# Reshaping a nanobody against a DUF3805 protein

The surface this nanobody covers on its target, a DUF3805 domain-containing protein from Bacillota, spans a helix, neighbouring strands and nearby loops, with nonpolar patches lying among charged side chains. Every structure and every effect on binding here is computed, not measured.

Target sequence: MKTYKLPCDWQISIPDNWQGEYDKDDGQCVFYPDNSDLTIRITPFHAERDGVPAPIEVMENAYIRTIPMSAKLRDAHLLNPDGFTVRMYEGTLLEEGKRVYVIYIGYYSAGELLSINVYGTNKTECEQALNIIKTVKMRCFENEKGDRGETI

Starting nanobody: QVQLVESGGGLVQAGASLRLSCAASGSITDSGLQVFGWYRQAPGKQRELVAAIIVRNGGTNYADSVKGRFTISRDRAKNMVYLQMNSLKPEDTAVYYCNFDGLGPKDYYDSWGQGTQVTVSS

Co-folded model of the target and the binder:
């Protein structure tokens, strides 16, 4: 397992045989295994106005408005990082005639949102990816003396 | 902030088509979690979402009441958002608002136009 530092003081632990990329055009981190179409896309947001963090309702509404209306809300209690509200949805897409499963996960508090999407044509692989998502946590300060993850 | 100006409202007969336009000005980036939306508000009712288009990937959402009749689209080069309304019904009578909402890299948006009236007569 390799630990990656995400933008805005988030981190995640990814299996050693996975690839990690930063898509600067979309502002998101992309992780995927070599032998599957399974993909995890992660985008952090920080929002404030006049030095005051955006209200949690603003962060929640911004997240929810991007979720397809056909997606179903599901229980996310096992993905609850300390100090954050979590929402999780599941749905499907059609891409080039293929059925693609999607799990949408949002962690948010006042001024902070981490958007996580899991895509894949194999539903079991998408569900197993939640074990990777469970390793997500926010770090307020970089630990120069401890475990130092890769910056993506 | 993004500034929004709607146009294209008017009085039409049931079954007609109408296209609303929303001119957006200001900086809009693909690195954010941002959505253009069309909302409507009929007298005595709460404002409701009609259609939304996600800036990053062009994904769309529609209210059930307009699916198959209304289409939201965006012209990125002209910074325009459109709502094509076909097979209009008297129930579609409302003030229609353009909205730009969401998160940028370090700020957030909640911008609304002044609205444009659509009236559908029987």
């Amino acid at each position: 397992m390799k630990t990656y530092k995400l933008p805005c003081d988030w981190q995640i632990s990814i299996p050693d045989n996975w690839q990690g990329e930063y898509d600067k055009d979309d502002g998101q981190c992309v992780f995927y295994p070599d032998n599957s179409d399974l993909t995890i896309r992660i985008t952090p947001f920080h929002a404030e106005r006049d030095g005051v963090p955006a209200p949690i309702e603003v962060m929640e509404n911004a997240y929810i408005r991007t979720i397809p209306m056909s997606a179903k809300l599901r229980d996310a209690h096992l993905l609850n990082p300390d100090g954050f509200t979590v929402r999780m949805y599941e749905g499907t897409l059609l891409e080039e005639g293929k059925r693609v499963y999607v799990i949408y996960i949002g962690y948010y508090s006042a001024g902070e949102l981490l958007s996580i999407n899991v895509y894949g044509t194999n539903k079991t692989e998408c569900e197993q990816a939640l074990n990777i998502i469970k390793t997500v946590k926010m770090r307020c300060f970089e630990n120069e003396k401890g475990d130092r993850g890769e910056t993506i | 902030q993004v500034q929004l100006v709607e146009s294209g409202g008017g009085l039409v007969q049931a079954g007609a088509s109408l296209r609303l336009s929303c001119a957006a000005s200001g900086s809009i980036t693909d690195s954010g979690l941002q959505v253009f939306g069309w909302y409507r508000q009929a007298p005595g009712k709460q404002r409701e979402l009609v259609a939304a288009i996600i800036v990053r990937n062009g994904g769309t959402n529609y209210a059930d009441s307009v699916k198959g009749r209304f289409t939201i689209s965006r012209d990125r080069a002209k910074n325009m958002v459109y709502l094509q309304m076909n097979s209009l019904k008297p129930e579609d009578t409302a003030v229609y608002y353009c909205n730009f909402d969401g998160l940028g890299p370090k700020d957030y948006y909640d911008s609304w136009g002044q609205g444009t009236q659509v009236t559908v007569s029987s």

Residues are numbered sequentially along each chain, not by an antibody scheme. Each mutant is built on the running best and compared with it.

## Y108W

Q: Is Y108W predicted to bind better than the starting design, worse, or the same?

A: About the same, so we keep tyrosine. Either CDR3 ring rests on target R49, A54 and V58, with a backbone hydrogen bond to R49. Tryptophan merely trades target A47 for P55.

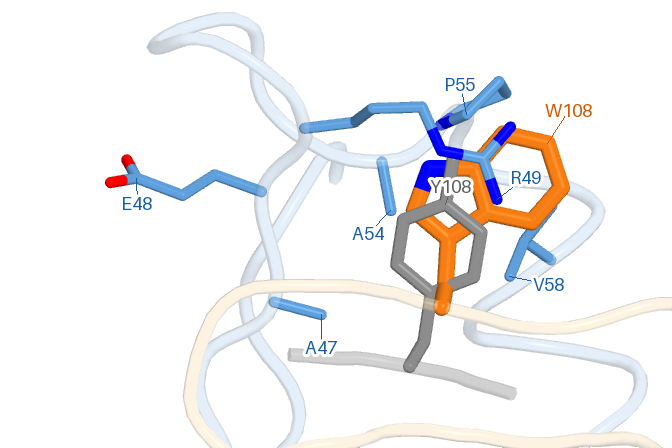
Y108W beside target R49, A54, P55 and V58, with the old side chain gray, the new one orange and target residues blue. The close-ups each come from a single predicted structure, whose polar contacts are dashed; some don't hold up in repeat predictions, and the text doesn't count them.

## N61V+D107Y

Q: Is the computed effect of N61V+D107Y on affinity positive, negative or null?

A: Negative, and both are dropped. Binder N61 in CDR2 hydrogen-bonds to the backbone of target I67 and M69, which valine's side chain cannot do. D107 in CDR3 only grazes target H46 through R49. The mutant cannot be placed reliably, so any explanation is tentative.

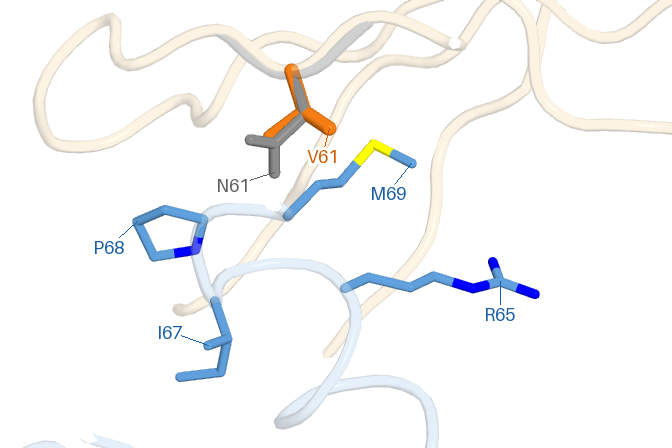
N61V, overlaid on the earlier pose, near target R65, I67, P68 and M69.

## D110E

Q: Does D110E favour or disfavour modelled binding?

A: It favours binding strongly and gives a new running best. In CDR3, aspartate has no stable partner, while glutamate, one methylene longer, forms a salt bridge with target R65. The loop also appears to resettle: binder G104 and D107 gain backbone-to-backbone hydrogen bonds with target E48, and binder L103 exchanges target F45 for A47.

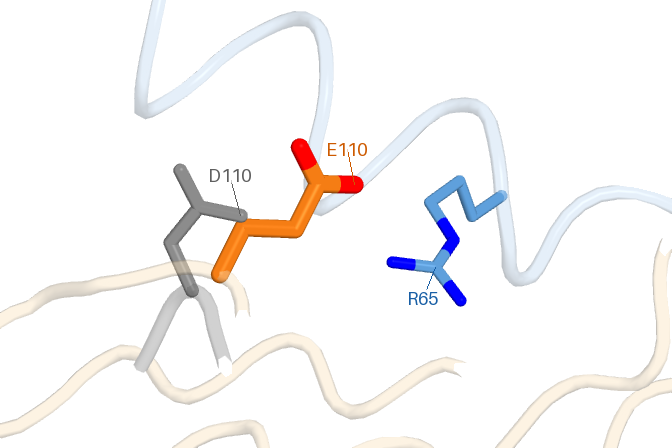
D110E beside target R65.

## I54M+N99D

Q: Would I54M+N99D be expected to mature affinity?

A: No, it stays roughly flat, and neither is retained. Methionine in CDR2 reaches target T66, position 99 in CDR3 turns its hydrogen bond with target R65 into a salt bridge, and binder N61 bonds to that arginine's backbone. Extra contacts need not bring a net gain.

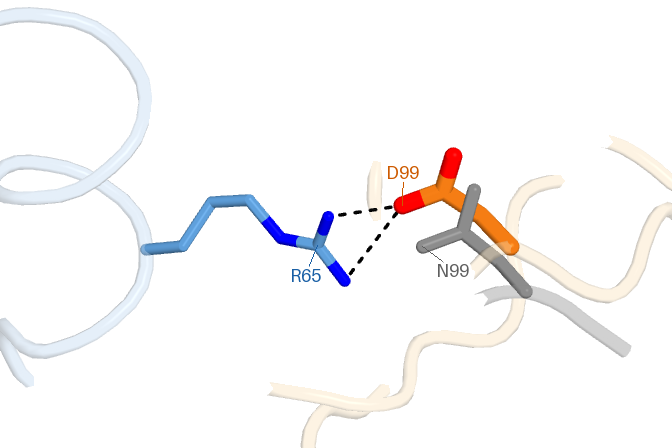
N99D beside target R65.

## D101L+Y108F

Q: D101L+Y108F: keep or toss?

A: Keep; predicted binding improves. Position 101 in CDR3 gives up its salt bridge to target R65, but leucine lies against both R65 and A62. Binder F108 preserves tyrosine's contacts and adds target A47. Nonpolar packing may suit the helix better than another acid, though the credit cannot be divided.

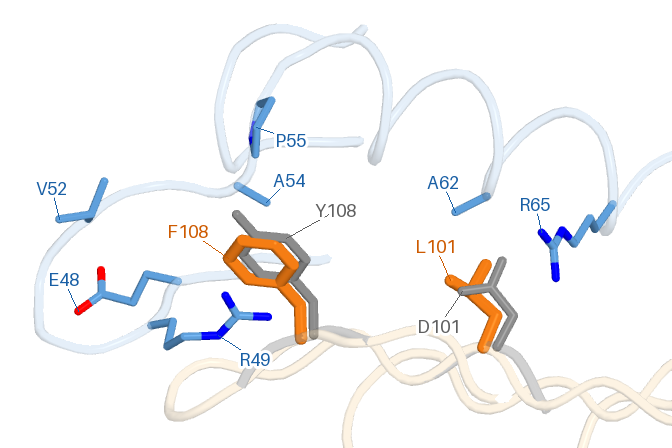
D101L+Y108F among target E48, R49, A54, P55, A62 and R65.

## D107P

Q: Hypothetically, would D107P make this binder worse or better?

A: Far worse, by prediction, so aspartate stays. It has a salt bridge to target R49 and a backbone hydrogen bond to E48. Proline, lacking both charge and an amide hydrogen, makes neither, and the bond from binder G104 to target E48 also disappears.

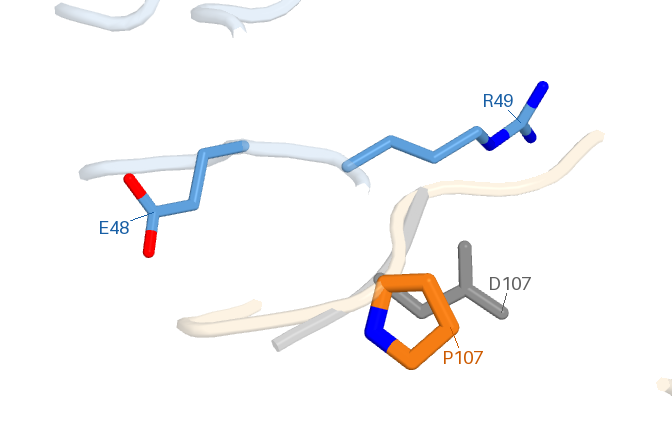
D107P beside target E48 and R49.

## P105D+F108Y

Q: Is P105D+F108Y better, worse or the same in computed binding?

A: Much the same, and the running best stands. Either residue at CDR3 position 105 only brushes target H46 and E48, and restoring the hydroxyl at 108 leaves that ring's partners unchanged.

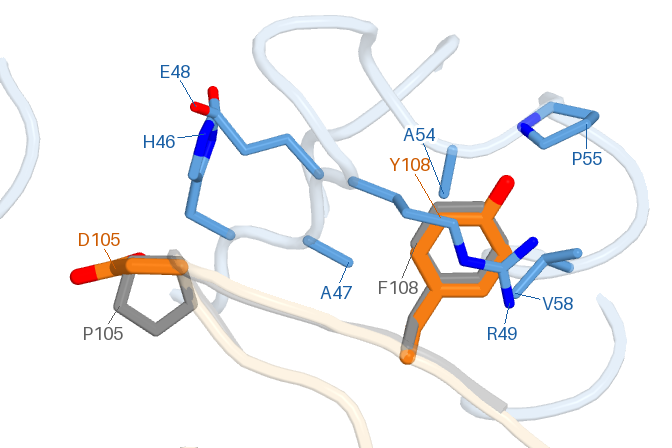
P105D+F108Y near target H46, E48, R49, A54, P55 and V58.

## P105L

Q: Is the predicted effect of P105L on affinity positive, negative or null?

A: Negative, so proline remains. Yet leucine meets target H46, binder I54 reaches target T66, and binder N61 hydrogen-bonds to the backbone of target M69. These contacts do not explain the loss.

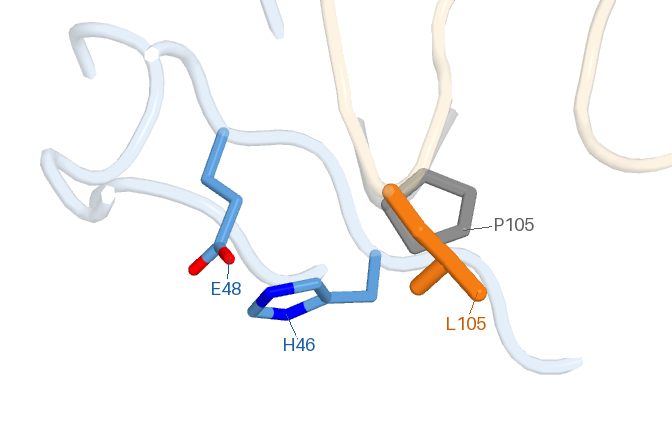
P105L near target H46 and E48.

## L101W

Q: Does L101W favour or disfavour modelled binding?

A: It disfavours binding and is discarded. Tryptophan adds target V58 and N61 to leucine's partners, but binder L103 loses its contact with target A62. The large ring may crowd its neighbour on the helix.

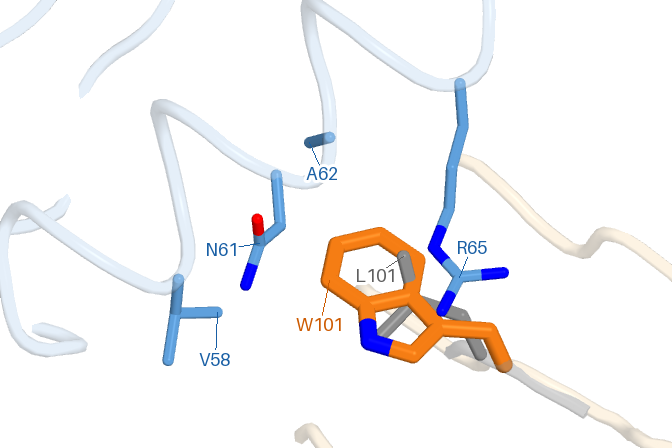
L101W against target V58, N61, A62 and R65.

## L33W+Y109H

Q: Would L33W+Y109H count as affinity-maturing?

A: No, it sharply erodes predicted affinity, and we drop it. In CDR1, tryptophan touches target F45, A62 and T66 just as leucine does, while either residue at 109 scarcely meets target R49. Elsewhere, binder L49 leaves target M69, and binder R56 loses a hydrogen bond to the backbone of target K24. Bulk at 33 may shift the nanobody, but neither change is tested alone.

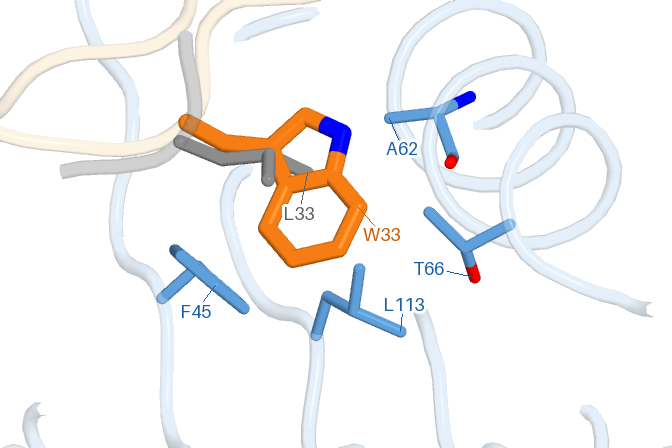
L33W among target F45, A62, T66 and L113.

## L101I+L103V

Q: L101I+L103V: keep or toss, binding-wise?

A: Keep; computed binding improves. Isoleucine holds target A62 and R65 and adds target N61. The smaller valine retains target M59 and A62, although both it and binder F108 let go of target A47. Binder I54 gains target T66. Together, these beta-branched side chains may fit the helix more snugly.

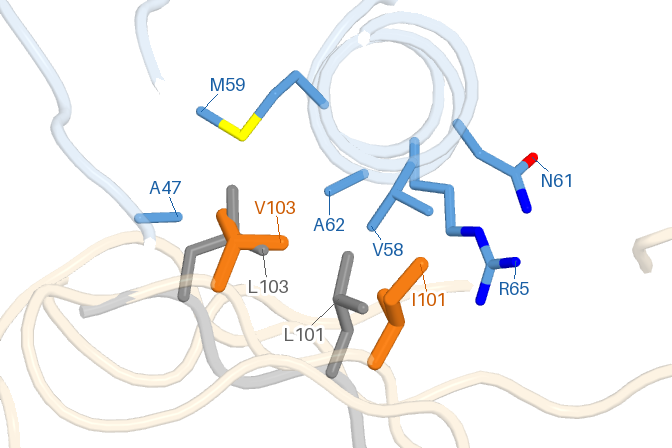
L101I+L103V near target A47, M59, N61, A62 and R65.

## D107L+F108Y

Q: Would D107L+F108Y be expected to make binding worse or better?

A: Much worse, so neither survives. Leucine keeps the backbone bond to target E48 and still touches R49, while tyrosine loses target P53. Since F108Y appeared harmless alongside P105D, suspicion falls on removing the negative charge beside target R49.

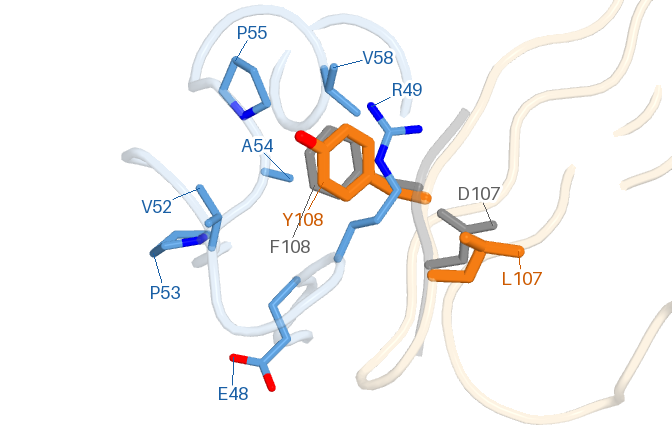
D107L+F108Y among target E48, R49, P53, A54, P55 and V58.

## R56Y+G104F

Q: Is R56Y+G104F predicted to bind better than the running best, worse, or the same?

A: Worse, and it is set aside. Position 56 in CDR2 moves from target D26 to F45. Phenylalanine at 104 forfeits glycine's backbone bond to target E48, and binder D107 slips off target R49. The loop may need glycine's flexibility, though losing arginine near an acid could also matter.

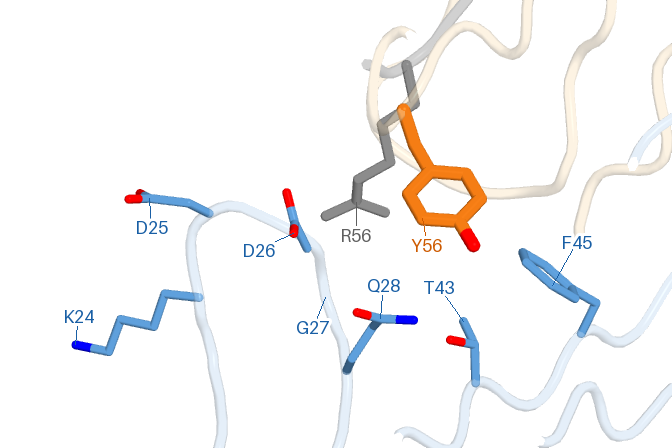
R56Y near target K24, D25, D26 and F45.

## L33E+N99D

Q: Is the modelled effect of L33E+N99D on affinity positive, negative or null?

A: Negative, so the running best holds. Glutamate keeps target F45 and T66 but loses A62, while binder D99 again forms a salt bridge with target R65. N99D was tolerated with I54M, so a charge in leucine's largely nonpolar setting is the likelier cost.

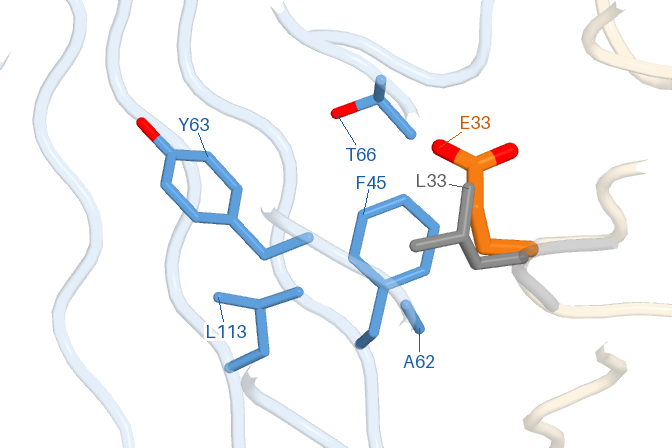
L33E among target F45, A62, Y63, T66 and L113.

## I101D+D107N

Q: Does I101D+D107N favour or disfavour predicted binding?

A: It disfavours binding heavily and is rejected. Aspartate at 101 regains the salt bridge to target R65 but abandons target N61 and A62. Binder L33 and V103 also lose target T66 and M59, respectively. Asparagine at 107 keeps aspartate's contacts without its charge. Poorer helix packing, the missing charge or both could be responsible.

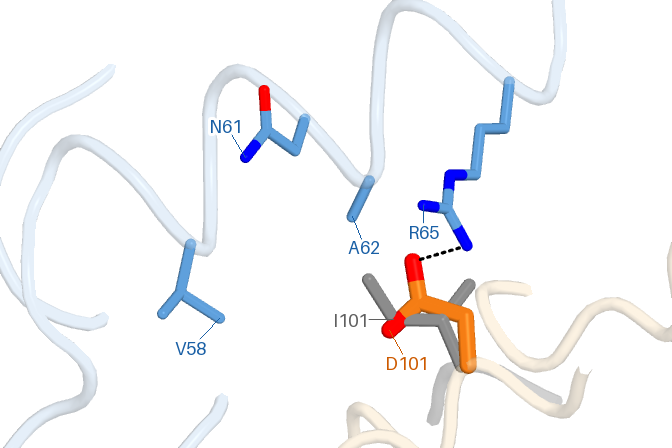
I101D beside target V58, N61, A62 and R65.

## What this target wants

The overall best carries D101I+L103V+Y108F+D110E and is predicted, with a confidently modelled interface, to bind far better than the start.

Final sequence: QVQLVESGGGLVQAGASLRLSCAASGSITDSGLQVFGWYRQAPGKQRELVAAIIVRNGGTNYADSVKGRFTISRDRAKNMVYLQMNSLKPEDTAVYYCNFIGVGPKDFYESWGQGTQVTVSS

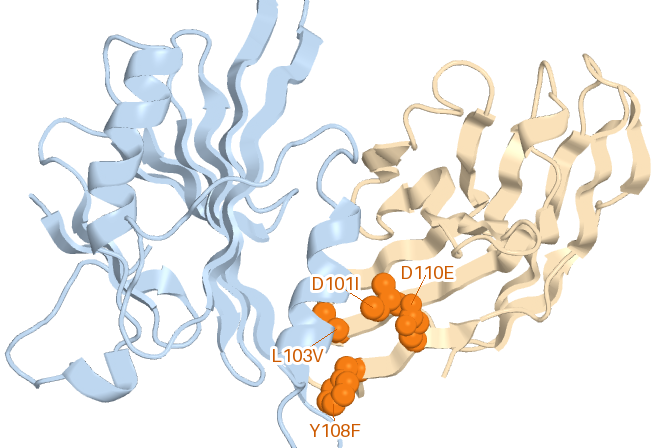
The final complex, with the target pale blue, the binder pale orange and side chains that differ from the start as orange spheres.

The predictions favour medium or small aliphatic side chains around target A62, supplied by binder L33, I101 and V103. They favour an acid long enough to reach target R65 from position 110, the clearest single gain, while binder Y39 and N99 hydrogen-bond to the same arginine.

Along target E48 and R49, they favour backbone pairing through binder G104 and D107, probably helped by the negative charge at 107, and an aromatic ring at 108 lying over target A54, P55 and V58. In CDR2, they support leaving binder R56 and N61 alone.

They argue against proline at 107, tryptophan at 101 and leucine at 105. Less directly, through paired changes, they warn against other neutral residues at 107, bulk or charge at 33, and bulk at 104.